Designing a nanobody against peptidyl-tRNA hydrolase

A leucine on a helix of peptidyl-tRNA hydrolase marks this site, with side chains from two of the starting nanobody's binding loops (CDRs) gathered around it.

Target sequence: MEDLQFKQALVVRLDLKMGRGKIAVQCSHAAVAAAEEARTGHYPWWKGWINEGQRKVALKVPTFGELAKLEKAARALRLPVYLVRDMGLTQVPPGSPTCLGIGPAPAASLDSLTGDLSLL

Starting nanobody: EVQLVESGGGTVQPGGSLRLSCEVSGTDFRIRGVGWDRQAPGKQRELVATIFNSGYTRYADSVKGRFAISRDKDKNTVYLEMNNLKPEDTAVYYCDVIYRDLVTKSLDQSWGQGTQVTVSS

Predicted structure:
């Protein structure tokens, strides 16, 4: 199997106990918004990822605290990143962070931050 | 506990060179990535260079070809070699380290106090 150069990570916090449909929607939002950050802020990463088939990995963290630390780290290292907030039309409190999109970016760079996380 | 010591700043003439260092110390940690930012008076803080633990590097367009970021894994030290310095490079330079705490497994961040770089004739 050929190694792909780029990927995107979608990180879900488990402590909200979101249902599968909600997770799918939140991850979809994160994927689109983070990809737009890459397209406007680092076009070659975005273009390479598009050309490779938009590889994504869905990951989990136990709490918002872990999600927030991951967001801060990604921003400090200038990776494309977007934190999805639910505006309260579902089973979560209004404005709650739900999912973090990181990348598209070089896969090795994402693994530096997310390589220890469990698959969703 | 992780601690950062930045050094290597100073005053140089245009065209000169400086080497910034960010020494990371502590126990039971592993560096995941290092960013160098800078902030000139009255300006927003901006990215200068990034190095990931994979060796992947990234540079701002304004410094490409002039600056080089590198890491000495044996000493947990990250360097920013700055060549052909220009007056617009004058700023406080900050090191921002992302690391994994090997005891708690937490992904944590530390940053330095900044080091002044002044480029003037």
């Amino acid at each position: 199997m050929e190694d792909l150069q780029f990927k995107q990570a979608l990180v879900v916090r488990l402590d909200l106990k979101m249902g599968r449909g909600k997770i799918a929607v939140q991850c979809s939002h994160a994927a689109v918004a983070a990809a737009e950050e890459a397209r406007t802020g680092h076009y070659p990463w975005w273009k390479g990822w598009i050309n490779e088939g938009q590889r994504k990995v869905a990951l989990k963290v136990p709490t918002f605290g872990e999600l927030a630390k991951l967001e801060k780290a990604a921003r400090a290292l200038r990776l494309p990143v977007y934190l999805v907030r639910d505006m309260g039309l579902t089973q979560v409190p209004p404005g709650s962070p739900t999912c973090l999109g990181i990348g598209p970016a070089p896969a090795a760079s994402l693994d530096s931050l997310t390589g220890d996380l469990s698959l969703l | 506990e992780v601690q950062l010591v930045e050094s290597g700043g100073g005053t140089v003439q245009p065209g000169g060179s400086l080497r910034l260092s960010c020494e990371v110390s502590g126990t039971d940690f592993r560096i995941r990535g290092v960013g160098w930012d800078r902030q000139a008076p009255g300006k927003q803080r901006e990215l200068v260079a990034t190095i990931f633990n994979s060796g992947y590097t990234r540079y701002a367009d304004s410094v490409k070809g002039r600056f080089a970021i590198s890491r000495d894994k044996d000493k947990n030290t990250v360097y920013l070699e700055m060549n052909n310095l220009k007056p617009e490079d004058t700023a406080v330079y900050y090191c921002d380290v992302i690391y994994r705490d090997l005891v708690t497994k937490s992904l944590d961040q530390s940053w330095g106090q900044g080091t002044q770089v002044t480029v003037s004739s």

Every structure and binding outcome here is computed, not measured. Residues are numbered sequentially along each chain, without an antibody scheme. All mutations are in the binder, and each round is compared with the current lead, the best design so far.

1. What happens with R32Y in CDR1 and F52L in CDR2? Binder Arg32 touches target Ser112 and forms a salt bridge with Asp116, while Phe52 rests against target Leu77, Leu79 and Ser109. Predicted affinity falls sharply. No reliable binding arrangement emerges, so the loss of the charge pair is only a possible cause.

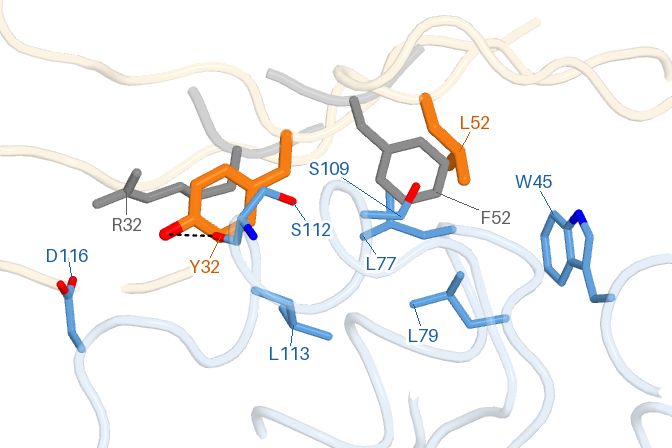
R32Y and F52L near target Leu77, Ser112 and Asp116, with old side chains gray, new ones orange and target residues blue. Dashes in these pictures mark polar contacts in a single prediction; the description keeps to bonds found in a majority of the models.

2. How does F52L fare alongside G35S, at a CDR1 glycine that grazes target Leu77? The pair ranks worse. The binder's placement is uncertain, and either mutation could disturb the fit around that leucine.

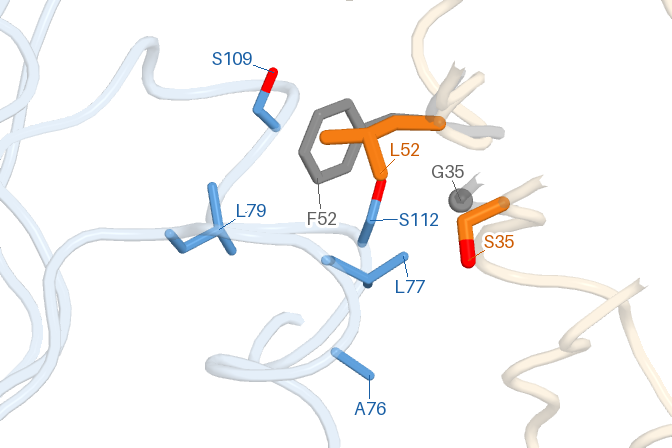
F52L and G35S with target Ala76, Leu77 and Ser109.

3. What do D28N in CDR1 and N53D in CDR2 do? Binder Asp28 has no lasting contact, and Asn53 hydrogen-bonds to target Ser112. Predicted affinity rises, making this the current lead. Asn28 stays free and Asp53 keeps the bond. A carboxylate may accept the serine's hydrogen bond more strongly, though neither mutation is tested alone.

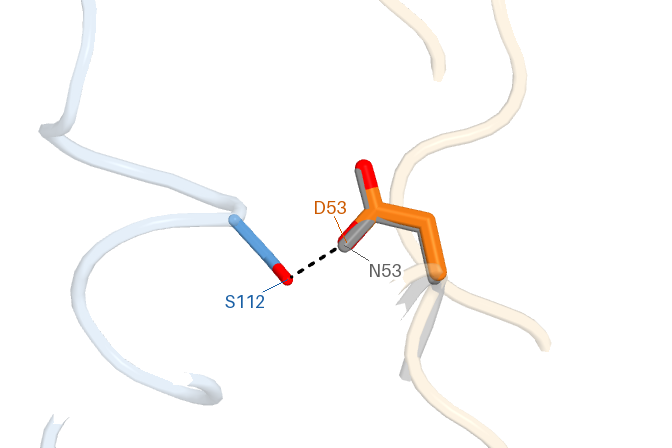
N53D beside target Ser112.

4. What follows from S54E in CDR2 and S106H in CDR3? Binder Ser54 lies against target Ala108, and Ser106 hydrogen-bonds to target Lys69. Computed binding goes down steeply, with no dependable model of the complex. One of the larger side chains may fit poorly.

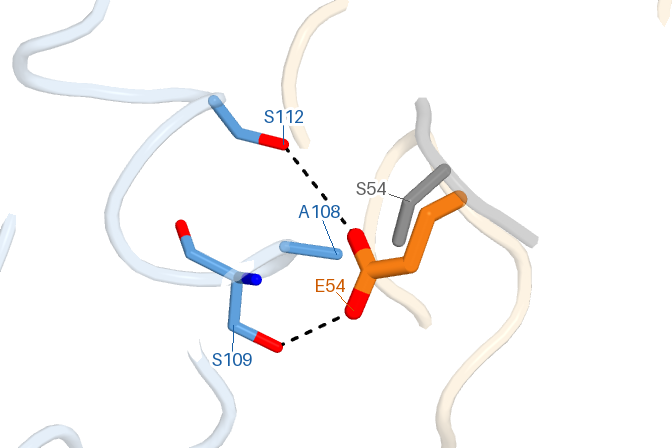
S54E with target Ala108, Ser109 and Ser112.

5. How do G33A in CDR1 and K105G in CDR3 affect the design? Binder Gly33 brushes target Leu77, and Lys105 has no regular partner. The variant ranks far better and becomes the current lead. Both positions stay as loosely involved as before, but the binder gains hydrogen bonds from the Arg32 backbone to target Ser112 and from Arg58 to the target's Leu77 backbone, while some CDR2 packing is lost. The loops may settle differently, through either mutation.

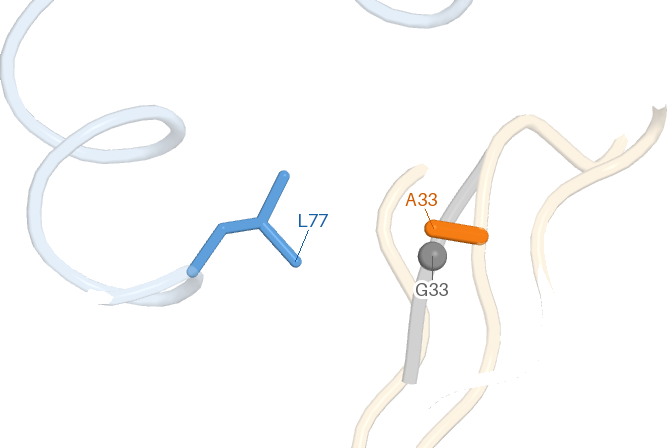
G33A next to target Leu77.

6. What about the reversal A33G together with I98V in CDR3? Binder Ala33 skims target Leu77, and Ile98 contacts target Ala73, Leu77 and Leu113. This scores far below the current lead. Val98 misses target Leu113, and several CDR2 contacts revert to their earlier pattern. Trimming both side chains probably loosens the hydrophobic fit.

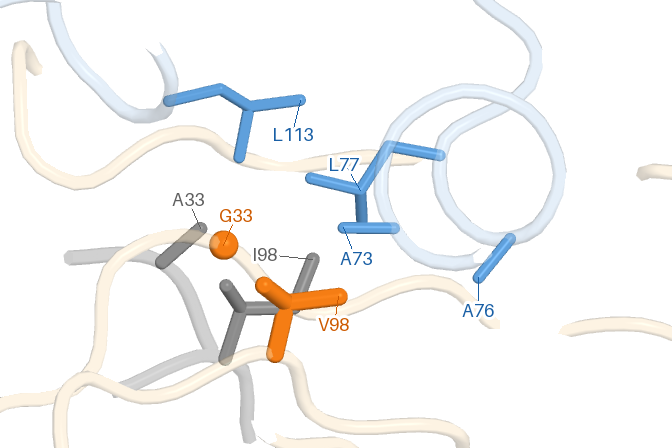
I98V and A33G with target Ala73, Leu77 and Leu113.

7. Where do F52G and S106M leave the design? Binder Phe52 now touches target Leu77 and Ser109, and Ser106 bonds to target Lys69. Predicted affinity is about unchanged, and the current lead stays. Gly52 makes almost no contact, while Met106 lies along target Gly65, Glu66 and Lys69. The new packing may offset the missing ring, or the ring may be dispensable.

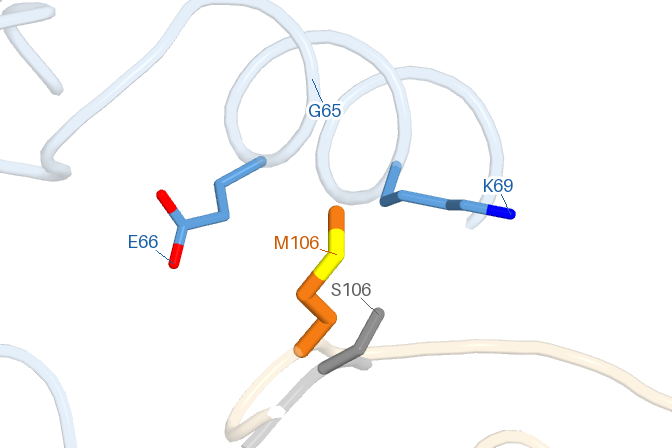
S106M with target Gly65, Glu66 and Lys69.

8. What comes of A33T and L107G? Binder Ala33 sits at the edge of target Leu77, and Leu107 in CDR3 nestles against target Leu70 and Leu113. The pair is computed to be highly unfavorable, and its docking is unresolved. Glycine may leave a hydrophobic gap, or the branched threonine may crowd CDR1.

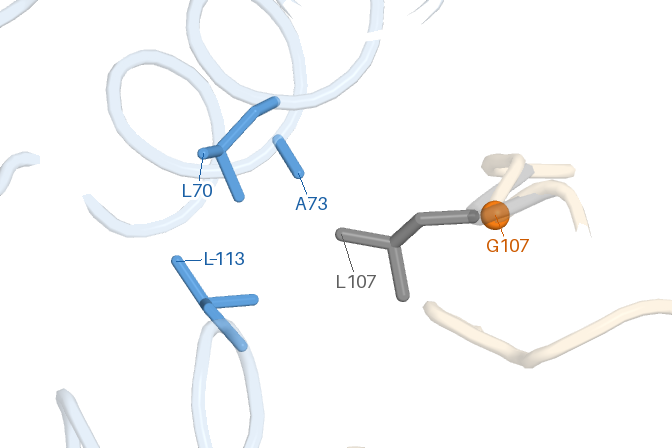
L107G laid onto the earlier design's pose, with target Leu70, Ala73 and Leu113.

9. How do T50M in CDR2, S106A and L107W perform? Binder Thr50 grazes target Leu77, Ser106 bonds to target Lys69, and Leu107 meets target Leu70 and Leu113. The design ranks far worse. With no trustworthy pose, added bulk and the missing hydroxyl are only candidate explanations.

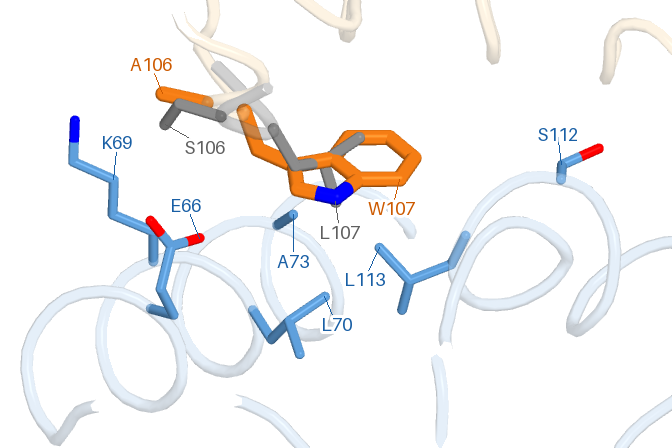
L107W and S106A with target Lys69, Leu70 and Leu113.

10. What is the effect of R58K in CDR2 with I98L and D108W in CDR3? Binder Arg58 touches target Trp45 and bonds to the Leu77 backbone, Ile98 contacts target Ala73, Leu77 and Leu113, and Asp108 pairs with target Lys69. Computed binding goes down. Lys58 meets target Trp45 and Arg78, Leu98 loses target Leu77, and Trp108 merely leans on target Lys69. Binder framework Asp37 also parts from target Arg78, so lost salt bridges may contribute.

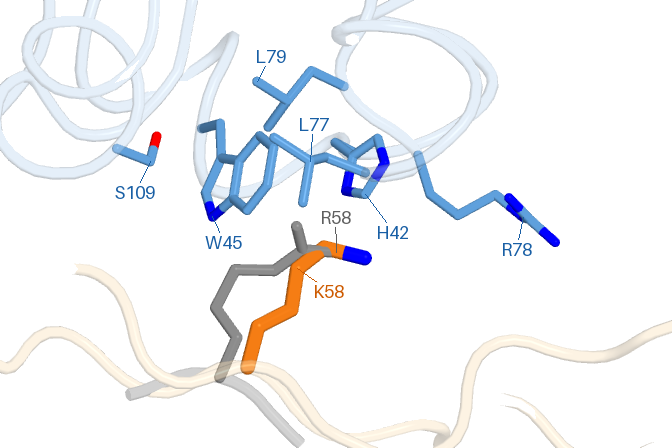
R58K with target Trp45, Leu77 and Arg78.

11. What if F52V and L107S replace the side chains on target Leu77 and Ser109 and on target Leu70 and Leu113, respectively? Predicted affinity falls a long way. Binder Val52 shifts to target Ala108 and Ser112, and Ser107 hardly reaches the surface. Hydrogen bonds to target Ser112 also disappear. A small polar serine probably covers the leucines poorly.

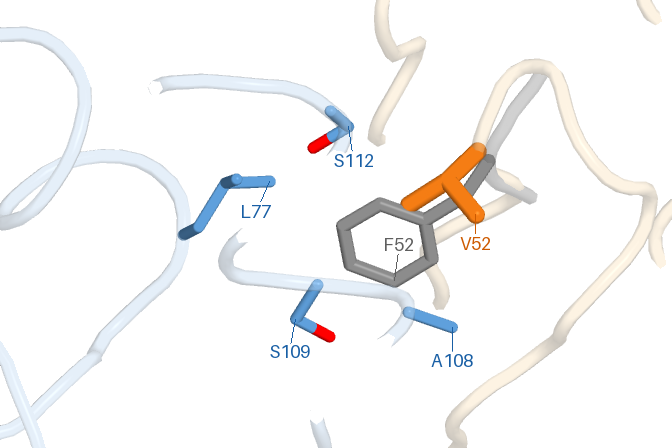
F52V with target Leu77, Ala108 and Ser112.

12. How does R30L in CDR1 combine with R58K and I98F? Binder Arg30 has no stable contact, Arg58 reaches target Trp45 and Leu77, and Ile98 spans target Ala73, Leu77 and Leu113. The result scores below the current lead. Leu30 stays free and Lys58 keeps the arginine's contacts, but Phe98 trades target Leu113 for Ala76. The ring may shift its neighbors, since binder Asp37 again loses its salt bridge.

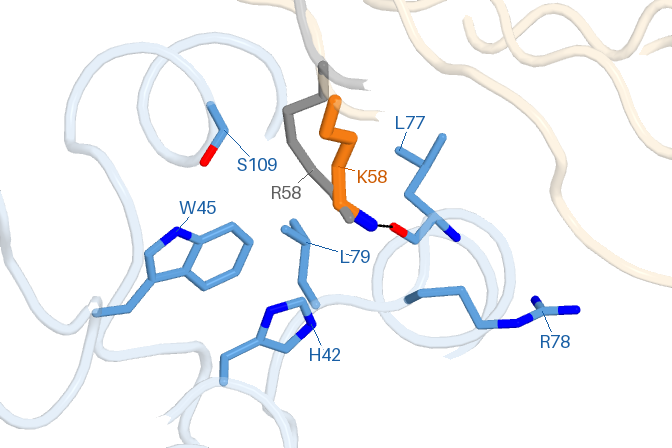
R58K near target His42, Trp45 and Leu77.

13. What do D53Y and D108N bring? Binder Asp53 hydrogen-bonds to target Ser112, and Asp108 pairs with target Lys69. The combination is computed to be unfavorable. Tyr53 touches the serine without bonding, Asn108 scarcely meets the lysine, and binder Arg32 loses its bridge to target Asp116. Weaker polar pairing is a likely reason.

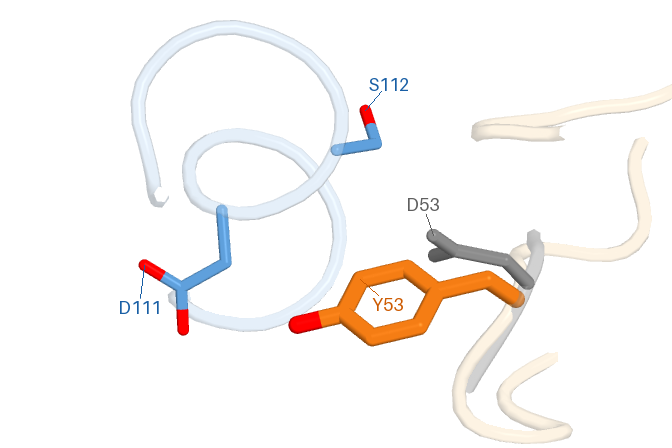
D53Y with target Asp111 and Ser112.

14. What results from R32Y, A33T and L107M? Binder Arg32 bonds to target Ser112 and Asp116, Ala33 brushes target Leu77, and Leu107 covers target Leu70 and Leu113. Computed binding goes down markedly. The complex is too uncertain to explain why, though R32Y and A33T each appeared in an earlier large drop.

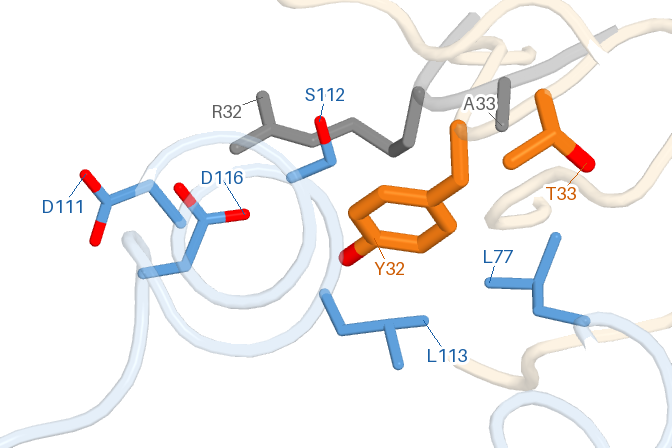
R32Y and A33T with target Leu77, Ser112 and Asp116.

15. How does the design respond to R100G and L107I in CDR3? Binder Arg100 bridges to target Asp116 and bonds to the Leu113 backbone, while Leu107 touches target Leu70 and Leu113. It ranks worse. Gly100 has no steady partner, and Ile107 keeps only target Leu113. Binder Asp101 now lies near target Asp116, suggesting that repulsion replaces attraction.

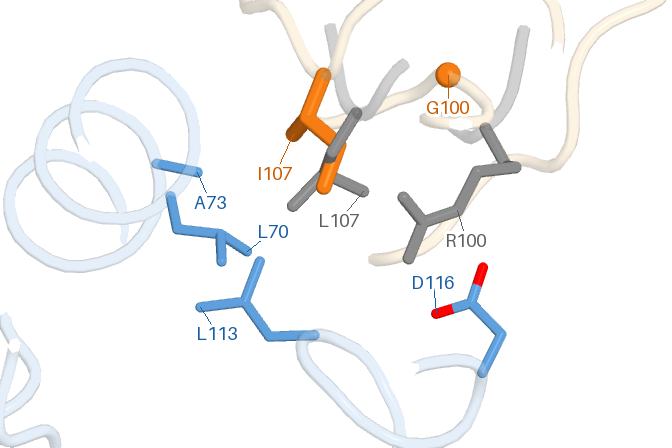
L107I and R100G with target Leu70, Leu113 and Asp116.

16. What happens when R32H replaces the partner of target Ser112 and Asp116, and L107W that of target Leu70 and Leu113? Predicted affinity falls greatly. Binder Trp107 spreads over target Leu70, Ala73, Leu113 and Leu117, while His32 touches target Ser112 and Leu113 without a salt bridge. Binder Asp108 loses its bridge too. Broader packing apparently cannot replace the charge pairs.

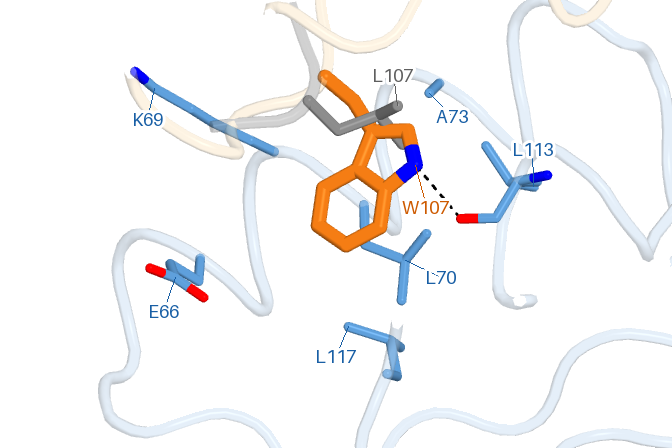
L107W with target Leu70, Ala73, Leu113 and Leu117.

17. How do F52M and Y56W in CDR2 compare? Binder Phe52 sits on target Leu77 and Ser109, and Tyr56 on target Pro106 and Ala108. They score below the current lead. Both positions keep those contacts, with Met52 adding target Ser112 and Trp56 adding target Trp45 and Ser109. However, binder Arg32 and Arg100 lose hydrogen bonding, perhaps because the new side chains displace the other loops.

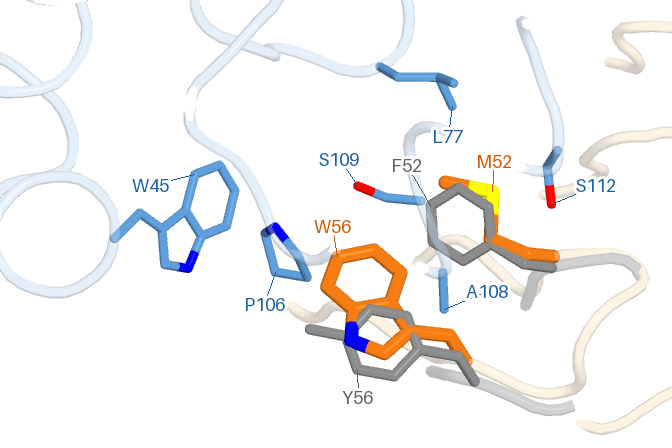
Y56W and F52M with target Trp45, Leu77, Pro106 and Ser109.

18. What comes of R32K, S54N and R58L? Binder Arg32 bonds to target Ser112 and Asp116, Ser54 grazes target Ala108, and Arg58 touches target Trp45 and bonds to the Leu77 backbone. Predicted affinity rises, and this becomes the current lead. Lys32 preserves the hydrogen bonds and salt bridge, Asn54 bonds to the target's Ala108 backbone, and Leu58 keeps only target Trp45. The new bond and a nonpolar neighbor for the tryptophan may both help, but their shares are unknown.

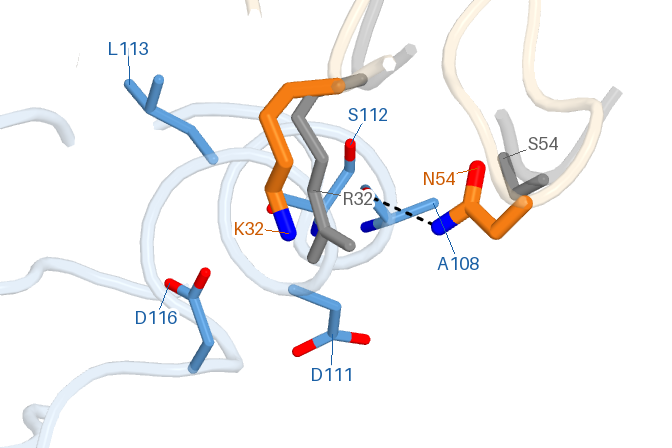
R32K and S54N with target Ala108, Ser112 and Asp116.

The design from round 18 is the best overall, carrying D28N, R32K, G33A, N53D, S54N, R58L and K105G. It ranks far better than the start, and its interface is predicted with confidence.

Final sequence: EVQLVESGGGTVQPGGSLRLSCEVSGTNFRIKAVGWDRQAPGKQRELVATIFDNGYTLYADSVKGRFAISRDKDKNTVYLEMNNLKPEDTAVYYCDVIYRDLVTGSLDQSWGQGTQVTVSS

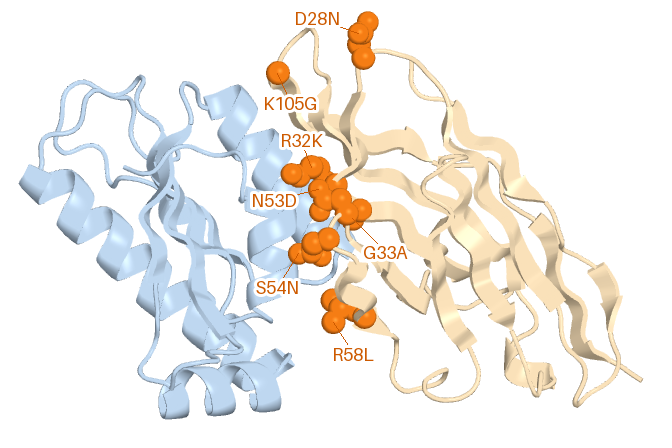
The final complex, with the target pale blue, the binder pale orange and side chains that differ from the start as orange spheres.

The predictions favor a closely fitted hydrophobic center ringed by complementary charges, although mutations always came in groups, so single-position preferences are inferences. At the center, they favor binder Ile98 on target Ala73 and Leu77, and binder Leu107 on target Leu70 and Ala73. Binder Phe52 adds cover for target Leu77, Tyr56 for target Pro106, and Leu58 for target Trp45, though Phe52 can be spared alongside S106M.

Around the rim, they favor positive side chains at binder positions 32 and 100 facing target Asp116, joined by binder Arg30 in the final model, and aspartates at binder positions 37 and 108 facing target Arg78 and Lys69. Compact polar groups, binder Asp53 and Asn54, suit target Ser112 and the Ala108 backbone. Binder Ala33 with Gly105 gives the largest predicted gain despite little direct contact.

The predictions argue against removing the charges at binder positions 32, 100 and 108, against reshaping Ile98 or Leu107, and against bulky replacements that add packing at the expense of salt bridges and hydrogen bonds.